# Side-chain replacements in a nanobody against an archaeal Lrp/AsnC regulator

The target is an Lrp/AsnC family transcriptional regulator from Archaea.

Target sequence: MGQVFGGFITAVIGLKVDTGHIDNIARLLRESPNVEDLFLVTGDLDLILKVKFLNYKDLKEFILEKVGKLEGIQDTSTMIVVAPYKERGVMLSEK

Starting nanobody, numbered sequentially along the chain: EVQLVESGGGLVQPGGSLRLSCAASGFFFDIYSMSWVRQAPGKGLEWIGRINFKGNAYYNPSLKSLVTISRDNSKNTLYLQMNSLRAEDTATYYCARSSSVRPDDIDGLDIWGQGTTVTVSS

Predicted complex (target, then binder):
């Protein structure tokens, strides 16, 4: 079940992508209204996204049907945000 | 509660086949990559293989001809099919959920089952 305040499930998704597909994948994903942040990063991942969805069904469809169908996606790593303590410089949760 | 529970282990003769199952609960199974790892008596952990969210499987090259990993997302179940079993395949077999994108990254496995024991003996 999503959070009542704001009505969102927030996830942080890491993507491993084929070299040469990074810019095209980023261009396509940046247009999604559910993608709040998108970064090209160093390390074992290539792209990191923060996304927000009203329910888990829509998050699952985004991962499986949008991300999973893009040419060049090797794998994903998804972390569901349990509590947002601070976002975009704003303190949010007392937990 | 997040759980992984393996089953299907037991005694099998050399040359035999066995299918292990791993039942997942408490998380969104179908968006995660899943792995199988084994530990022979007195040995360290050995990565067997991984199946990603799209259903593509990656295998330890030394085991590739002996194993097949599959998943049934409608049943939240991961499978390991093993064929042509040998005495050296005697081990405890674990399923695990991956938090990393590297196929053979045992350190990136964040949720583990209790394991199921396979004994290959004549």
């Amino acid at each position: 079940m999503g959070q009542v305040f704001g009505g969102f499930i927030t996830a942080v998704i890491g993507l491993k992508v084929d070299t040469g597909h990074i810019d095209n994948i980023a261009r396509l994903l940046r247009e999604s209204p559910n993608v709040e942040d998108l970064f090209l990063v160093t390390g074992d991942l290539d792209l990191i996204l923060k996304v927000k969805f009203l329910n888990y069904k829509d998050l699952k469809e985004f991962i499986l049907e949008k991300v999973g169908k893009l040419e060049g996606i090797q794998d994903t790593s998804t972390m569901i945000v349990v509590a947002p303590y601070k976002e975009r410089g704003v303190m949010l949760s007392e937990k | 509660e997040v759980q992984l529970v393996e089953s299907g282990g037991g005694l099998v003769q050399p040359g035999g086949s066995l299918r292990l199952s791993c039942a997942a609960s408490g998380f969104f199974f179908d968006i995660y990559s899943m792995s199988w790892v084994r530990q022979a008596p007195g040995k360290g952990l050995e990565w067997i293989g991984r199946i990603n969210f799209k259903g593509n499987a990656y295998y330890n090259p030394s085991l590739k001809s002996l194993v097949t990993i599959s998943r049934d997302n409608s049943k939240n179940t991961l499978y390991l099919q093993m064929n042509s079993l040998r005495a050296e395949d005697t081990a405890t077999y674990y399923c695990a959920r991956s938090s990393s994108v590297r196929p053979d990254d045992i350190d990136g496995l964040d949720i583990w089952g209790q394991g199921t024991t396979v004994t290959v003996s004549s």

All structures and binding changes here come from computational prediction, not from measurement.

## Variant 1

What do N56->R in CDR2 and S99->L in CDR3 do to the starting nanobody?

Result: The variant is predicted to bind better and becomes the baseline. Binder position 56 makes no consistent contact before or after, and position 99 keeps its backbone hydrogen bond to target S77. Binder V101 loses contact with target T76. These contacts do not explain the gain.

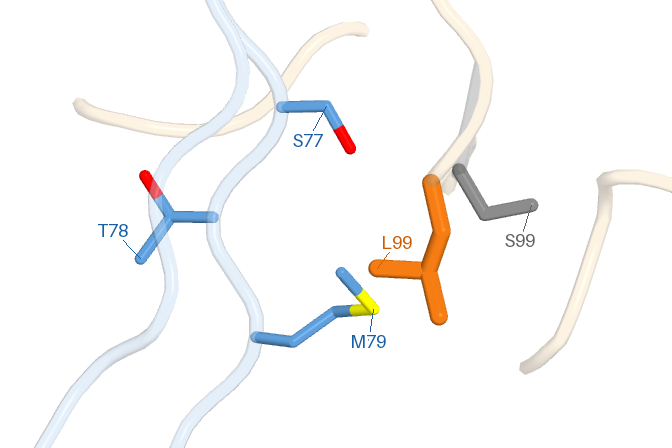
S99->L beside target S77, T78 and M79, with the old side chain gray, the new one orange and target residues blue. The close-ups each come from a single predicted structure, whose polar contacts are dashed; the text goes by what most predictions agree on, which may be fewer bonds.

## Variant 2

How does the baseline respond to I31->K in CDR1 and K54->F in CDR2?

Result: The pair is expected to reduce affinity sharply and is dropped. The variant cannot be placed reliably on the target. In the baseline, I31 rests against target helix residues K60, I63 and L64, and K54 hydrogen-bonds to the backbone of target G68 and I73. A lysine at 31 would plausibly suit neither the nonpolar side chains nor the positive K60, though either replacement could be responsible.

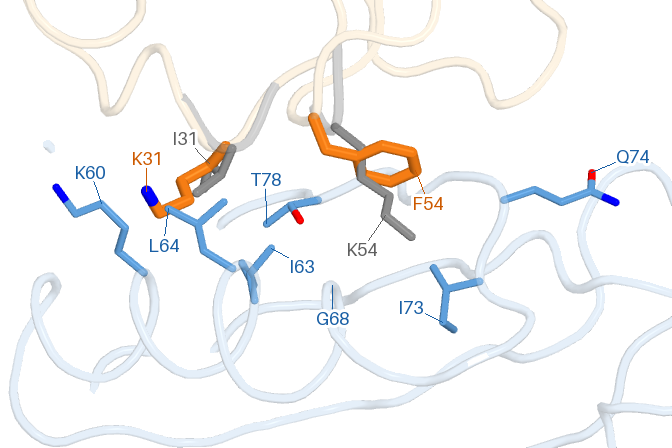
I31->K and K54->F, overlaid on the baseline pose near target K60, I63, L64, G68 and I73.

## Variant 3

What follows from F28->L and D30->E, both in CDR1?

Result: Together they are predicted to boost binding, and both are carried forward. L28 lies against target Y56, as the phenylalanine did. E30 keeps the salt bridge to target K60 and also reaches target L64. Glutamate's extra methylene may supply useful nonpolar contact, but its effect is not isolated.

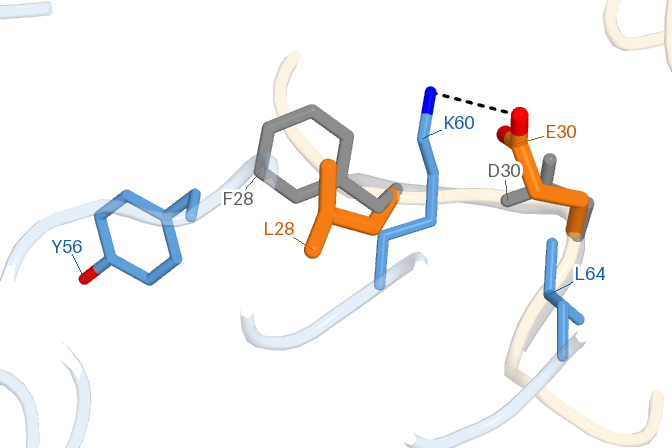
D30->E and F28->L with target Y56, K60 and L64.

## Variant 4

What happens with E30->W in CDR1 and Y58->H in CDR2?

Result: This variant is predicted to bind far worse, so the baseline stands. No dependable binding arrangement emerges. Binder Y58 only grazes target Q74 in the baseline, whereas E30 pairs with target K60. Trading that negative charge for a bulky neutral ring is the likelier cause.

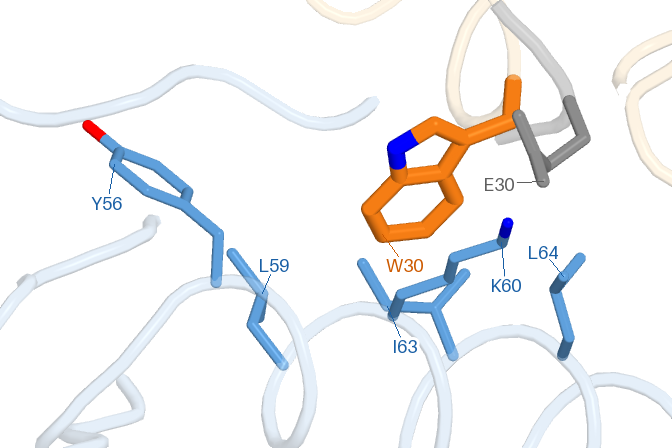
E30->W near target Y56, K60, I63 and L64.

## Variant 5

How do V101->I and R102->E in CDR3 fare?

Result: They are predicted to be tolerated, with little change in binding, and are not adopted. V101 contacts target D44, L45 and D75; isoleucine gives up D44 but adds target K16, T76 and S77. At binder position 102, a salt bridge to target D44 gives way to two neighboring negative charges. Wider packing may offset that repulsion, or both effects may be small.

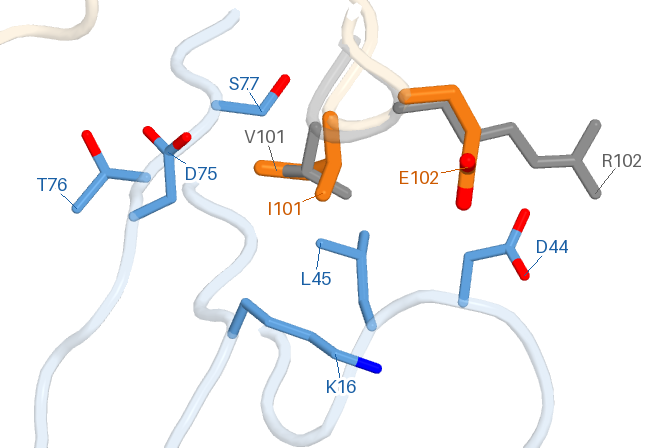
V101->I and R102->E among target K16, D44, L45 and D75.

## Variant 6

What is the effect of L28->Y, F53->N and V101->D, one in each CDR?

Result: The trio is predicted to be severely damaging and is discarded. Its position on the target is uncertain. In the baseline, L28 meets target Y56, while F53 covers target I63, G68, I73, D75 and T76, a patch that small, polar asparagine probably cannot fill. Aspartate at 101 would also put a negative charge where valine meets the acidic target residues D44 and D75.

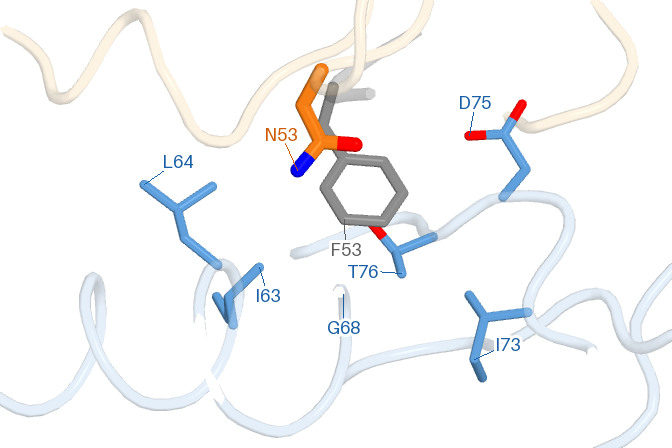
F53->N, overlaid on the baseline pose near target I63, G68, I73, D75 and T76.

## Variant 7

What does Y32->H in CDR1 do alongside the CDR3 reversion L99->S?

Result: Binding is predicted to diminish, and the baseline is kept. Y32 sits against the target strand at T78, which the smaller histidine only brushes. Position 99 hydrogen-bonds through its backbone to target S77 with either side chain. Lost ring packing may explain the decline, though L99, part of the gain in variant 1, could also matter.

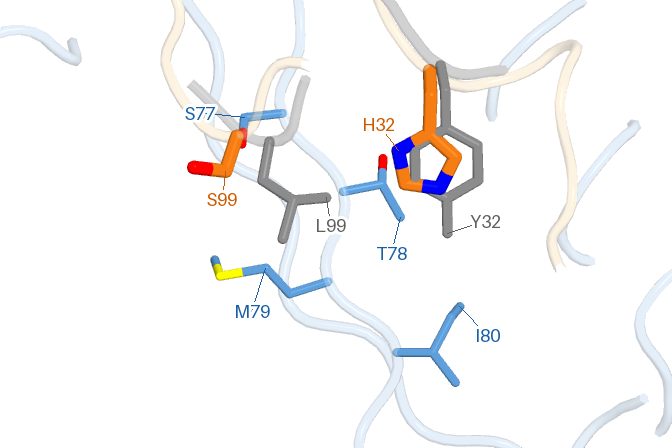
L99->S and Y32->H along target S77, T78, M79 and I80.

## Variant 8

How does the combination of L28->I, N52->R in CDR2 and R102->N compare with the baseline?

Result: It is expected to reduce affinity greatly and is set aside. I28 keeps target Y56 and adds K60. R52 retains asparagine's hydrogen bond to the target Q74 backbone and its contact with D75, and now also leans on Q74. Binder Y32 gains a hydrogen bond to the target T78 backbone. The evident loss is at 102, where the salt bridge to target D44 becomes a hydrogen bond. Since variant 5 tolerates losing that bridge, the contacts leave this drop unexplained.

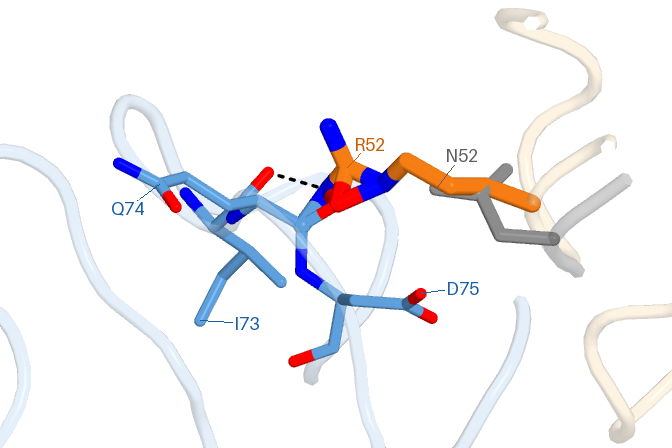
N52->R beside target I73, Q74 and D75.

## Variant 9

What comes of S33->A in CDR1 with K54->L and A57->I in CDR2?

Result: The set is expected to enhance affinity and forms the new baseline. L54 lies against target G68 and I73, replacing lysine's hydrogen bonds to their backbone, and binder R56 gains a hydrogen bond to the target Q74 backbone. Position 33 loses a faint contact with target D75 and T76, while 57 has no stable partner either way. Nonpolar packing at 54 and the new bond may both help.

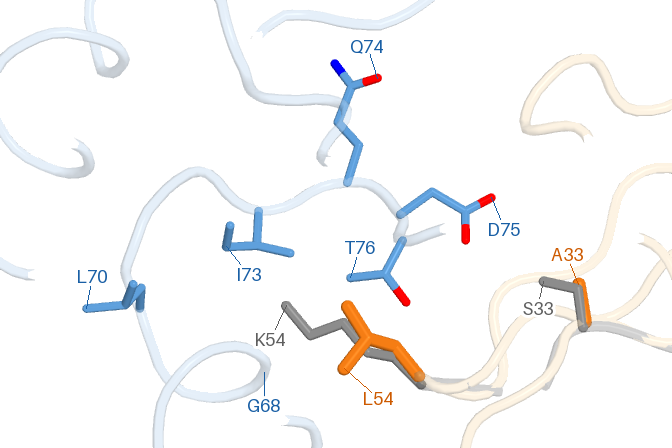
K54->L and S33->A with target G68, I73, Q74, D75 and T76.

## Variant 10

How do L28->M and F53->H affect binding?

Result: The variant is predicted to bind worse and is not retained. M28 preserves the contact with target Y56. H53 touches and hydrogen-bonds to target T76 but gives up phenylalanine's contacts with I63, G68, I73 and D75. Binder R56 also loses its bond to target Q74. This partly nonpolar patch seems to prefer broad coverage to an added hydrogen bond.

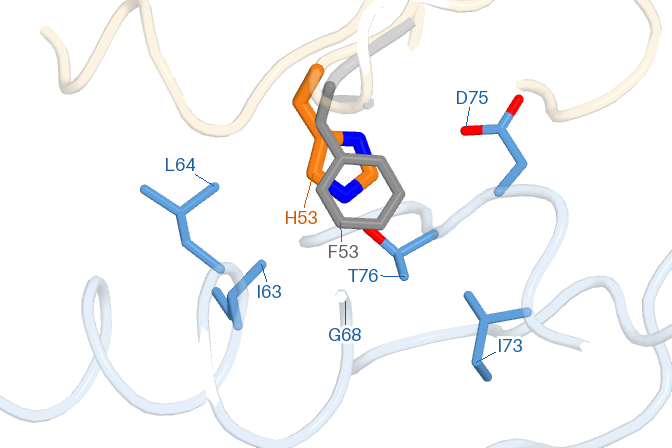
F53->H among target I63, G68, I73, D75 and T76.

## Variant 11

What happens when L28->W accompanies V101->S?

Result: Binding is predicted to diminish steeply, leaving the baseline in place. W28 still meets target Y56, but S101 only skims target K16, D44, L45 and D75, where the baseline's valine nestles. Binder E30, Y32 and F53 lose packing against target L64, T78 and I73 respectively, although F53 picks up L64. Serine may be too small and polar, and tryptophan's bulk may shift CDR1.

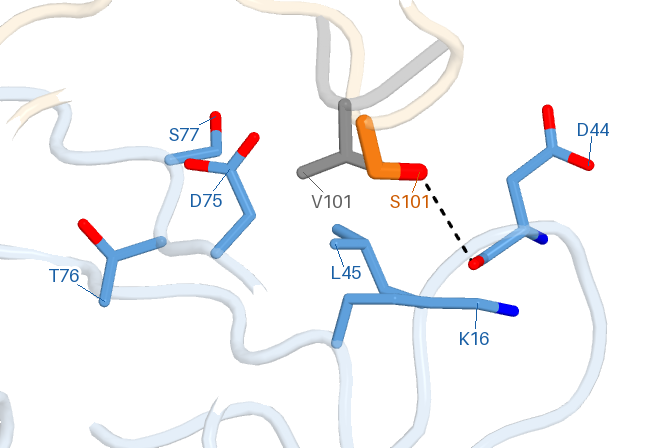
V101->S near target K16, D44, L45 and D75.

## Variant 12

What do I31->Y in CDR1 and S100->L in CDR3 change?

Result: They are predicted to be very damaging, and neither is kept. No trustworthy complex is obtained. Baseline I31 fits between the target helix (K60, I63, L64) and strand residue T78, where tyrosine may be too large. S100 only lightly meets target S77, and leucine could crowd that spot too.

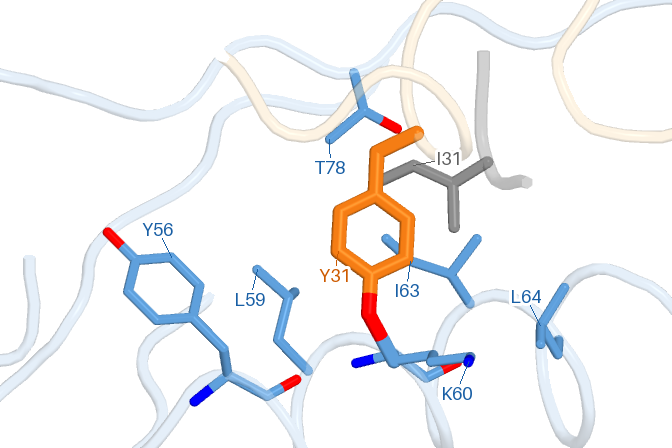
I31->Y among target K60, I63, L64 and T78.

## Variant 13

How does the nanobody fare with L28->G, I31->V and V101->L?

Result: It is predicted to bind much worse, so the baseline holds. Without a side chain, G28 nearly loses target Y56. V31 keeps its helix contacts but no longer reaches target T78. L101 exchanges target K16 and D44 for G14, T76 and S77, and binder R56 loses its bond to target Q74. Thinner CDR1 packing is a plausible cause, though L101 may contribute.

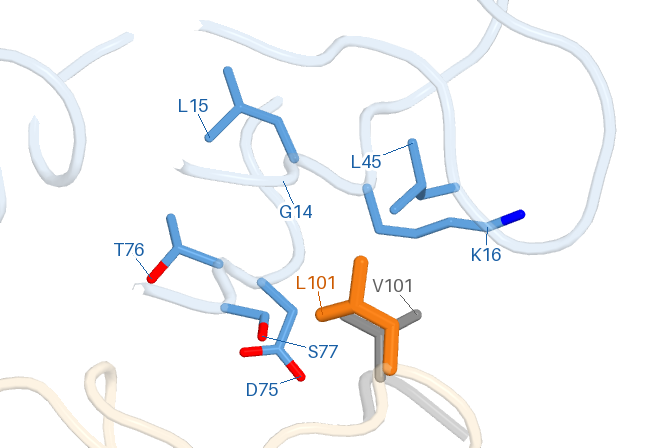
V101->L with target G14, K16, L45, D75, T76 and S77.

## Variant 14

What is the outcome of the adjacent replacements E30->L and I31->V?

Result: A large reduction in affinity is expected, and the pair is dropped. The variant has no well-defined placement. Leucine cannot reproduce E30's salt bridge to target K60, and valine shortens a side chain that spans target L64 and T78. Either could loosen CDR1's hold.

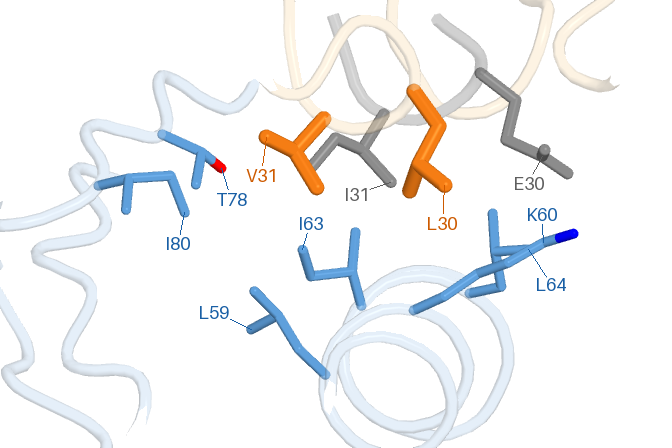
I31->V and E30->L beside target K60, I63, L64 and T78.

## Variant 15

What follows from L54->T and R56->L in CDR2?

Result: They are predicted to diminish binding greatly and are not adopted. T54 keeps only a trace of contact with target G68 and none with I73. L56 just grazes target Q74, without arginine's hydrogen bond. These losses probably outweigh a new contact between binder V101 and target T76.

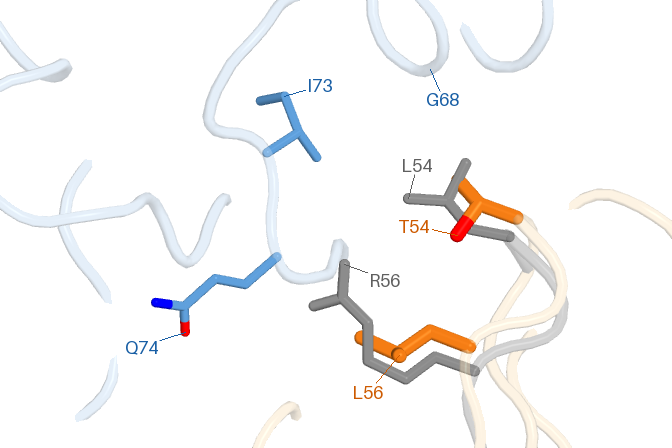
L54->T and R56->L near target G68, I73 and Q74.

## Variant 16

How do R50->K and R56->M in CDR2 affect the baseline?

Result: The pair is predicted to be highly damaging, and the baseline remains. K50 preserves the salt bridge to target D75, though lysine offers fewer hydrogen-bonding options than arginine. M56 loses the bond to the target Q74 backbone. That loss recurs from variant 15, suggesting that binder R56 matters, although neither variant isolates it.

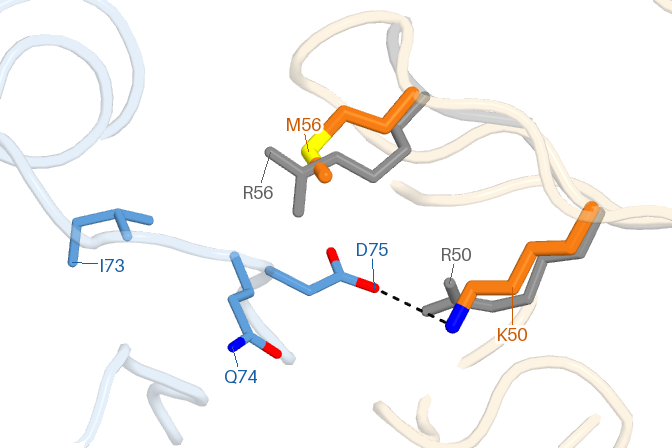
R56->M and R50->K beside target I73, Q74 and D75.

## The final design

Variant 9 is the best overall and is predicted to bind far better than the starting nanobody, with moderate confidence in its modelled interface. It carries F28->L, D30->E, S33->A, K54->L, N56->R, A57->I and S99->L.

Final sequence: EVQLVESGGGLVQPGGSLRLSCAASGFLFEIYAMSWVRQAPGKGLEWIGRINFLGRIYYNPSLKSLVTISRDNSKNTLYLQMNSLRAEDTATYYCARSLSVRPDDIDGLDIWGQGTTVTVSS

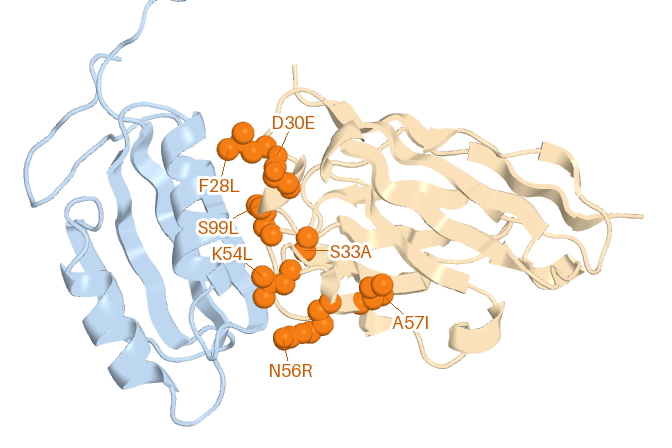
The final complex, with the target pale blue, the binder pale orange and side chains that differ from the start as orange spheres.

## What this target wants

Every variant combines replacements, so preferences at single positions are inferences.

In CDR1, the predictions favor leucine at 28 against target Y56 and glutamate at 30 to reach target K60 and L64. They also favor isoleucine at 31 between the target's helix and strand, and tyrosine at 32 on target T78.

In CDR2, they favor nonpolar F53 and L54 over target G68 and I73. Polar partners complete the patch: binder R50 pairs with target D75, and binder N52 and R56 hydrogen-bond to the target Q74 backbone.

In CDR3, where L99 bonds through its backbone to target S77, they favor valine or isoleucine at 101 beside target L45. Binder R102 pairs with target D44, but that charge appears dispensable alongside I101.

The predictions argue against removing the acid at 30, resizing or charging 31, placing small polar residues at 53, 54 or 101, and making 56 nonpolar.